Mutations at the Interface Between an Antibody Fv and a Bacterial Saccharopine Dehydrogenase NADP Binding Domain-Containing Protein

The target is a saccharopine dehydrogenase NADP binding domain-containing protein from Bacteria, possibly one domain of a longer chain, and the binder is an antibody Fv. Residues are numbered sequentially along each chain as shown.

Target sequence: MKFLVLGAGAQGSACAFDLLQRPEVERVVLADLDVNEPKSFLKPFLGGVLDVLTLDATDHVAVRNAMENVDGVASALPYYFNLDMTRLAIESKSNFCDLGGNTEIVDRQREMTVEAEEQYVSVVPDCGLAPGMVNILAKGEI

Starting Fv, heavy chain then light chain: VH: EVQLQQSGAELVRPGALVKLSCKASGFSLAFRFLHWVKQRPEQGLEWIGWIHPDMGRTIYDPRFRGKASITADTSSNTAYLQLSSLTSEDAAVYYCATPDPDFPTAIRYWGQGTTLTVSA VL: DIQMTQSPSSLFASLGGKVTITCKASQDILKFLAWFQHKPGKGPRLLIHYPSDSVPGIPSRFSGSGSGRDYSFSISNLEPEDIATYYCLQYSSHKTFGGGTKLEIK

The starting design sits across target helices and loops, with target His60 and Tyr80 near the middle of the contact. Heavy-chain Phe33 packs against target Thr58 and Tyr80, and heavy-chain Pro104 also rests on Tyr80. Heavy-chain Arg57 pairs with target Asp56. On the other side, light-chain Asp28, Lys31 and Asp53 form salt bridges with target Arg64, Glu91 and Arg87, while light-chain Phe32 packs among His60, Asp84, Arg87 and Leu88. Structures and outcomes alike are computed, and no experiment has yet tested them. Each design is compared with the parent, meaning the best design so far.

The first design carries light-chain p.Ser92Asp. The variant's predicted affinity probably sinks far below the parent's, so the parent is retained. Ser92, in CDR-L3, shares a backbone-to-backbone hydrogen bond with target His60. With Asp92 the model gives no reliable placement for the residue, so the contacts cannot say why the acid fails.

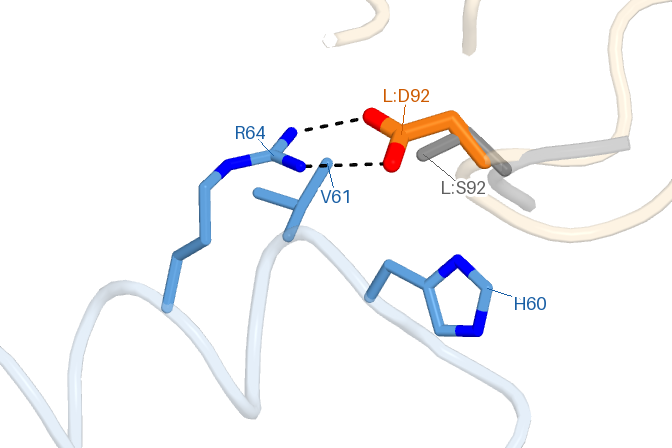
Light-chain p.Ser92Asp, with the old side chain in gray, the new one in orange and target His60, Val61 and Arg64 in blue. In every panel, a dashed line is a polar contact in that particular model; only those that persist from model to model count as bonds in the text.

The next design carries heavy-chain p.Asp102Ala. With it, the binder is predicted to form a plainly stronger interaction than the parent's, and the mutation is carried forward. Asp102, in CDR-H3, lies against target Glu104, an acid beside an acid. Ala102 makes only light contact with target Leu83, Glu104 and Ile105, so the likely gain is relief from repulsion rather than a new bond. Heavy-chain Phe33 also picks up packing on target Phe81.

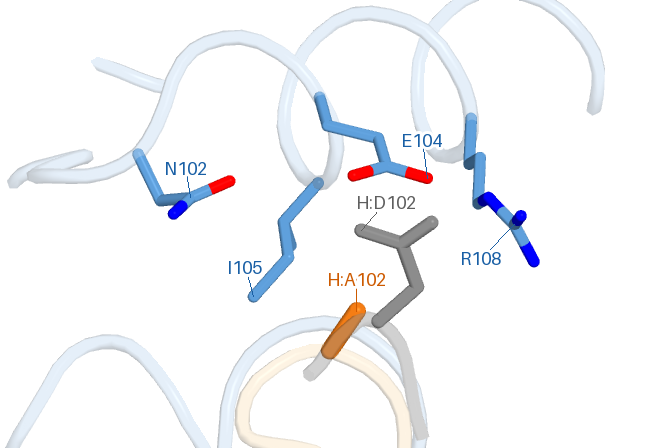
Heavy-chain p.Asp102Ala, drawn with target Asn102, Glu104, Ile105 and Arg108.

Heavy-chain p.Pro101Glu + light-chain p.Ser92Ala come together in the third design. Set against the parent, the pair outperforms it plainly in the predictions and becomes part of the new parent. Pro101 only grazes target Tyr80 and Ile105, whereas Glu101 hydrogen-bonds to target Asn102. Ala92 keeps the backbone bond to His60 that Ser92 made. The polar contact at 101 may contribute, but the two mutations are not separated. The gain comes despite the loss of Phe33 packing on Phe81 and of a hydrogen bond from heavy-chain His52 to Tyr80.

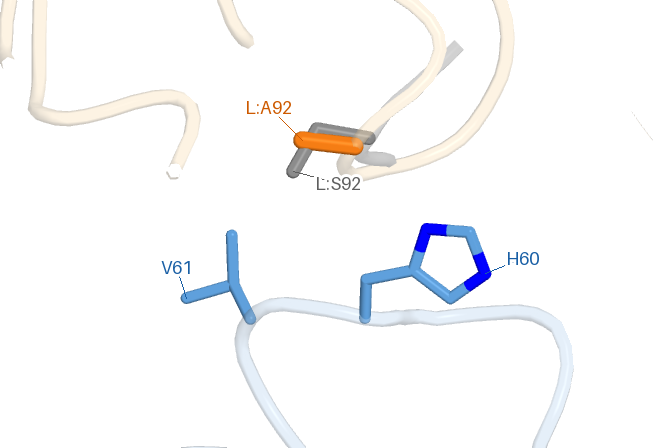
Light-chain p.Ser92Ala, drawn with target His60 and Val61.

Heavy-chain p.Phe103Leu follows. In a word, its predicted effect is neutral, and the parent stays. Phe103, in CDR-H3, touches target Arg108 only lightly, and Leu103 is similarly loose against Leu83, Arg87 and Arg108. One weakly held hydrophobic side chain replaces another, which probably explains the small effect.

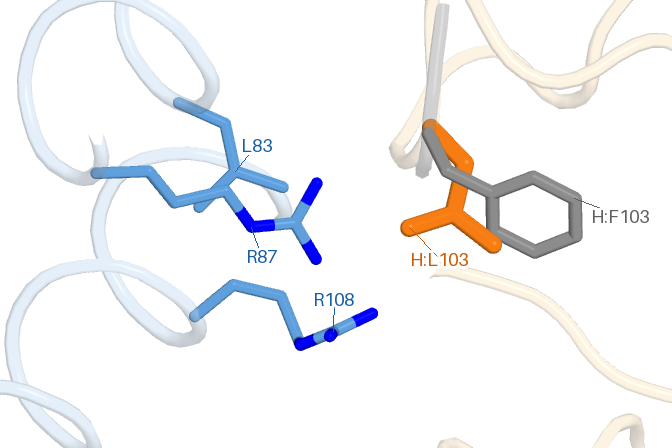
Heavy-chain p.Phe103Leu, drawn with target Leu83, Arg87 and Arg108.

If light-chain p.Leu30Phe + p.Tyr91Trp are introduced, the predicted verdict for binding is no real change, and neither is kept. Phe30 packs on target Val61 and Arg64 just as Leu30 does. Tyr91 offers His60 a backbone hydrogen bond, while Trp91 packs on that residue instead. Elsewhere, new heavy-chain contacts with Arg87 and Asp84 appear as the light-chain Asp53 salt bridge with Arg87 disappears, so gains and losses may offset each other.

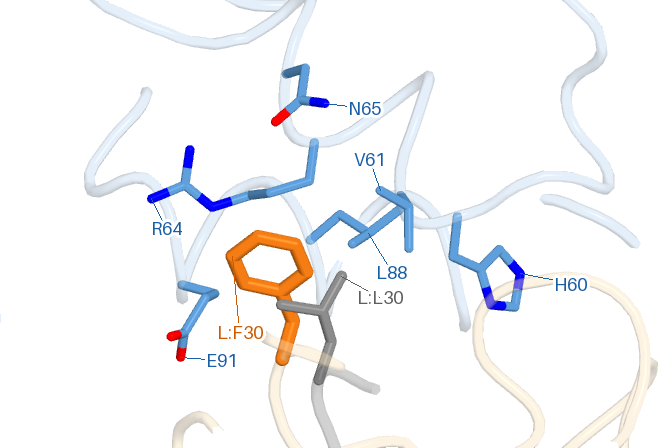
Light-chain p.Leu30Phe, drawn with target His60, Val61, Arg64, Asn65, Leu88 and Glu91.

Introduced into this binder, heavy-chain p.Thr105Asp is a neutral change for predicted binding, and the parent is unchanged. Thr105 packs on target His60 and hydrogen-bonds to target Asp84. Asp105 hydrogen-bonds to His60 but places its negative charge near that of Asp84. The new bond probably offsets the unfavorable charge.

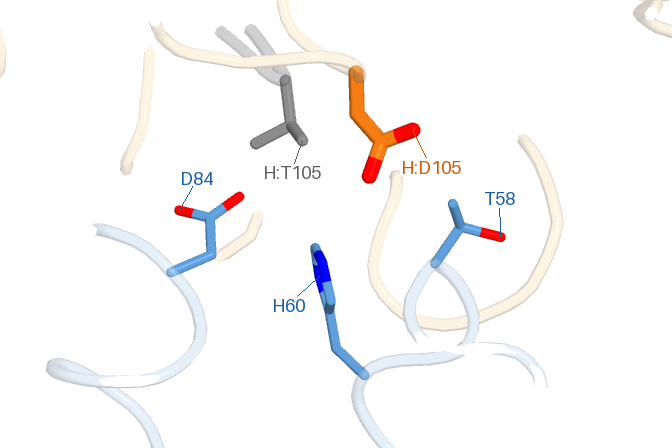
Heavy-chain p.Thr105Asp, drawn with target Thr58, His60 and Asp84.

Heavy-chain p.Arg57His + p.Thr105Ser are tested together. The variant's predicted affinity probably stays level with the parent's, and both mutations are set aside. Arg57, in CDR-H2, packs on target Leu33 and pairs with Asp56; His57 keeps only the packing. Ser105 retains the hydrogen bond to Asp84 but not the packing on His60. The contacts alone would suggest a loss, and they do not explain why none is predicted.

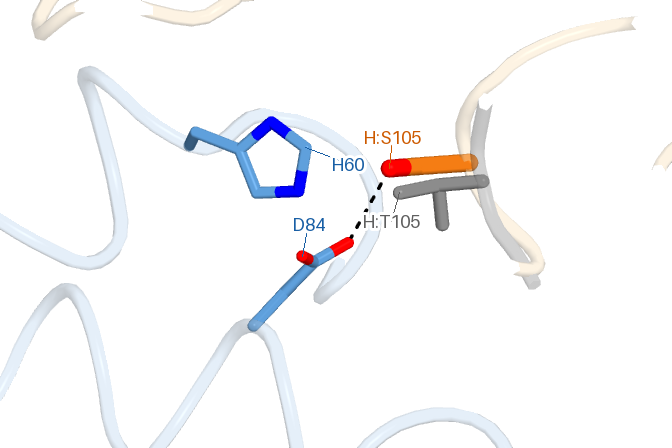
Heavy-chain p.Thr105Ser, drawn with target His60 and Asp84.

Carrying light-chain p.Tyr91Ser, the binder is predicted to form an interaction that matches the parent's, which remains in place. Tyr91 hydrogen-bonds to target His60 through its backbone, and Ser91 does the same. Because that bond does not depend on the side chain, losing the aromatic ring probably costs little.

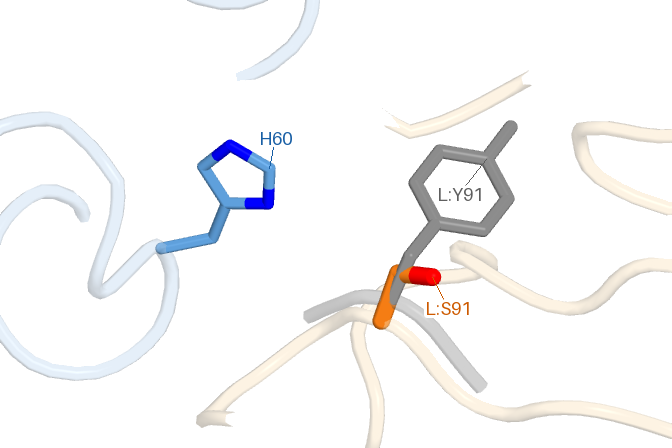
Light-chain p.Tyr91Ser, drawn with target His60.

Heavy-chain p.Pro104Phe is next, and measured against the parent it comes out even in the predictions, so it is not adopted. Pro104 packs on target Tyr80. Phe104 spreads over Thr58, Tyr80 and Phe81, but heavy-chain Met55 loses its packing on the last two. The larger aromatic surface may simply replace contact that Met55 already supplied.

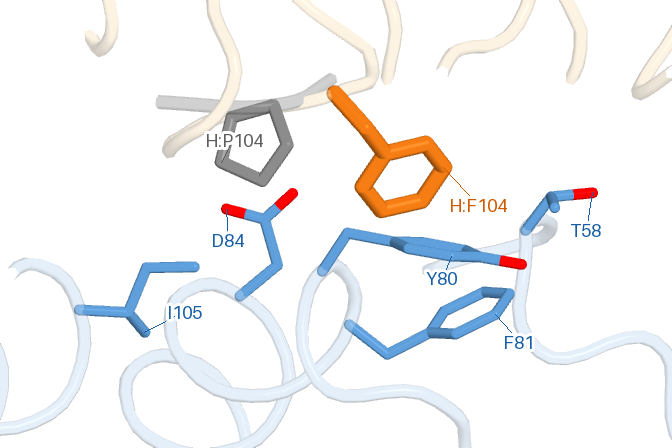
Heavy-chain p.Pro104Phe, drawn with target Thr58, Tyr80, Phe81, Asp84 and Ile105.

The tenth design pairs light-chain p.His49Arg + p.Tyr50Lys. Summed up in a word, its predicted effect is neutral, and the parent stands. His49, a framework residue, brushes target Arg87, and Arg49 has no lasting contact. Tyr50 packs on Arg87, whereas Lys50 sets one positive charge near another. That looks unfavorable, but heavy-chain Glu101 gains contact with target Tyr79, which may compensate.

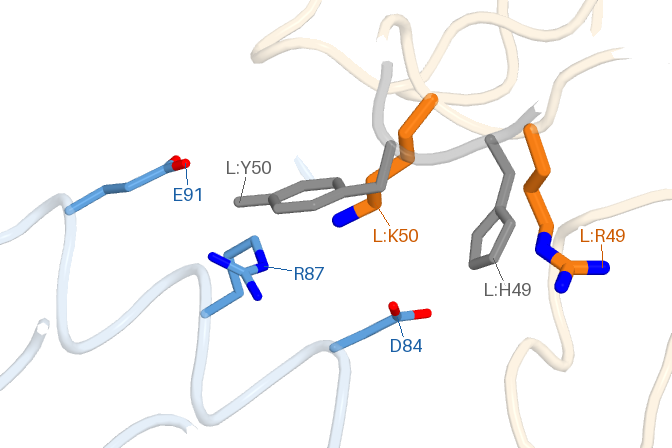
Light-chain p.His49Arg and p.Tyr50Lys, drawn with target Asp84, Arg87 and Glu91.

If heavy-chain p.Pro104Tyr + light-chain p.Phe32Leu are introduced, the predicted verdict is a large impairment, and the parent is retained. Tyr104 still packs on target Tyr80. Leu32 keeps contact with His60 but loses the packing of Phe32 on Asp84 and Leu88. Since Phe104 is tolerated, the loss of the ring at light-chain 32 is the likelier cause, although neither mutation is tested alone.

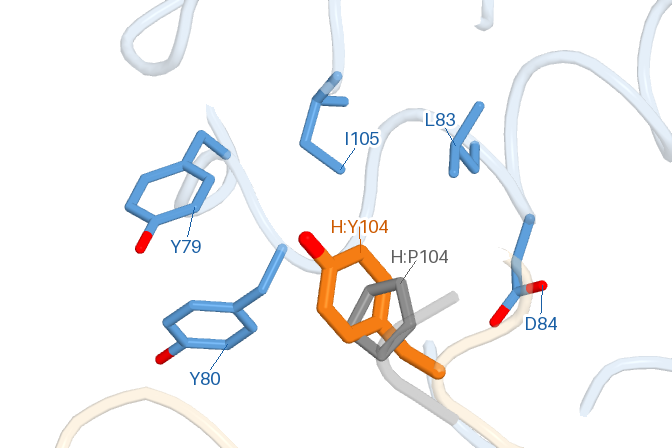
Heavy-chain p.Pro104Tyr, drawn with target Tyr79, Tyr80, Leu83, Asp84 and Ile105.

Light-chain p.Asp53Glu + p.Ser93Lys form the twelfth design. Introduced into this binder, they are a plain improvement for predicted binding, and both are carried forward. Glu53 preserves the salt bridge that Asp53 makes with target Arg87. Ser93 hydrogen-bonds to target Asp59, while Lys93 packs on it and adds a salt bridge. Opposite charge at 93 is a plausible source of the gain, though the pair is not separated.

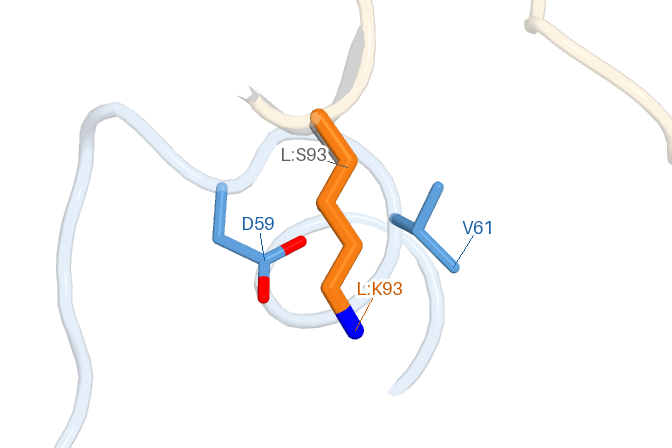
Light-chain p.Ser93Lys, drawn with target Asp59 and Val61.

With heavy-chain p.His52Asn + p.Arg57Gln, predicted affinity probably stays level with the parent's, and neither mutation is adopted. His52 lies loosely by target Tyr80 and Phe81, and Asn52 hydrogen-bonds to Tyr80. Gln57 replaces the Arg57 salt bridge with a hydrogen bond to Asp56 and gives up the packing on Leu33. New polar contacts may balance the lost charge pairing.

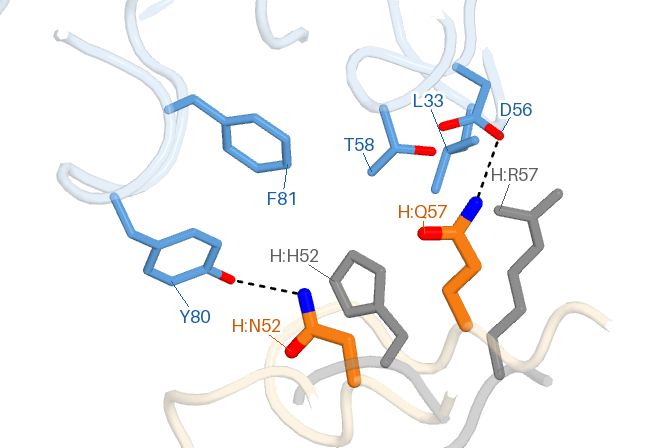
Heavy-chain p.His52Asn and p.Arg57Gln, drawn with target Leu33, Asp56, Thr58, Tyr80 and Phe81.

Carrying heavy-chain p.His52Asn + p.Met55Leu, the binder is predicted to interact about as well as the parent, which is kept. Asn52 makes only light contact with target Tyr80 here. Met55 has no steady contact in this parent, while Leu55 packs on Tyr80 and Phe81. That added hydrophobic contact is probably offset by losses elsewhere, including heavy-chain Pro53 packing on Tyr80.

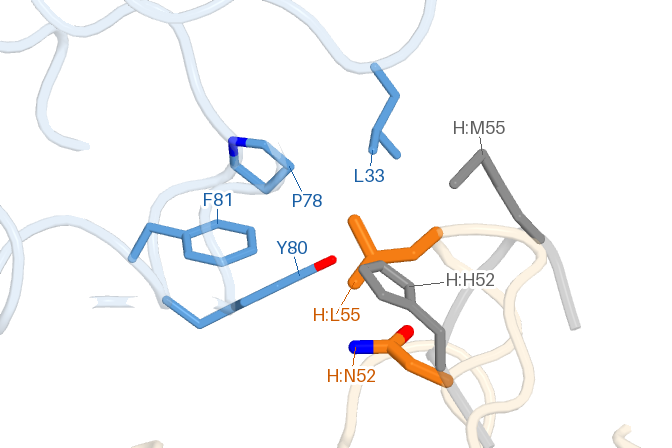
Heavy-chain p.His52Asn and p.Met55Leu, drawn with target Leu33, Pro78, Tyr80 and Phe81.

The best design overall is therefore the twelfth, which is predicted to bind far better than the starting Fv. It carries heavy-chain p.Pro101Glu + p.Asp102Ala and light-chain p.Asp53Glu + p.Ser92Ala + p.Ser93Lys.

Final Fv, heavy chain then light chain: VH: EVQLQQSGAELVRPGALVKLSCKASGFSLAFRFLHWVKQRPEQGLEWIGWIHPDMGRTIYDPRFRGKASITADTSSNTAYLQLSSLTSEDAAVYYCATPDEAFPTAIRYWGQGTTLTVSA VL: DIQMTQSPSSLFASLGGKVTITCKASQDILKFLAWFQHKPGKGPRLLIHYPSESVPGIPSRFSGSGSGRDYSFSISNLEPEDIATYYCLQYAKHKTFGGGTKLEIK

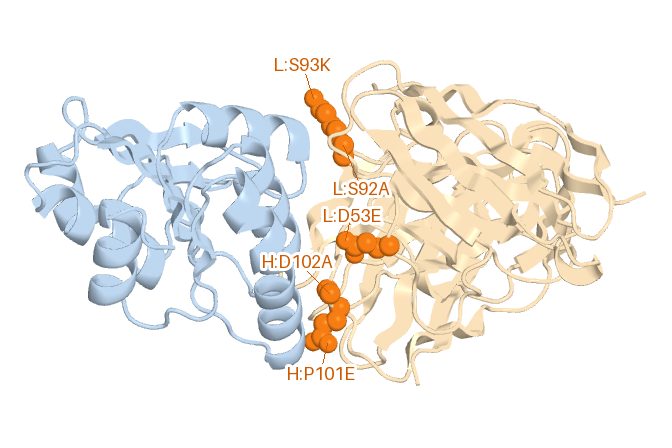
The whole final complex, with the target in pale blue, the binder in pale orange and the side chains that differ from the start as orange spheres.

For this target, the predictions favor matching charge to each patch. Near target Asp59, light-chain position 93 appears to want a basic residue such as Lys, and near Arg87, light-chain position 53 suits an acid, with Glu keeping the bridge made by Asp. Beside Glu104, heavy-chain position 102 does better with small, neutral Ala than with Asp. Yet acids are not excluded from CDR-H3: Glu101 belongs to an improved pair, and Asp105 is tolerated.

Light-chain position 92 should stay small and avoid Asp; Ala preserves the backbone bond to His60. An aromatic Phe at light-chain position 32 seems worth keeping, although the evidence against Leu comes from a double mutation. Heavy-chain positions 103 and 104 and light-chain position 91 accept some changes in size with little predicted effect. Heavy-chain positions 52, 55 and 57 also look permissive, but their substitutions are tested only in pairs, so a small individual effect could be hidden. Throughout, an added contact is not a reliable sign of better predicted binding, because contacts are often lost elsewhere.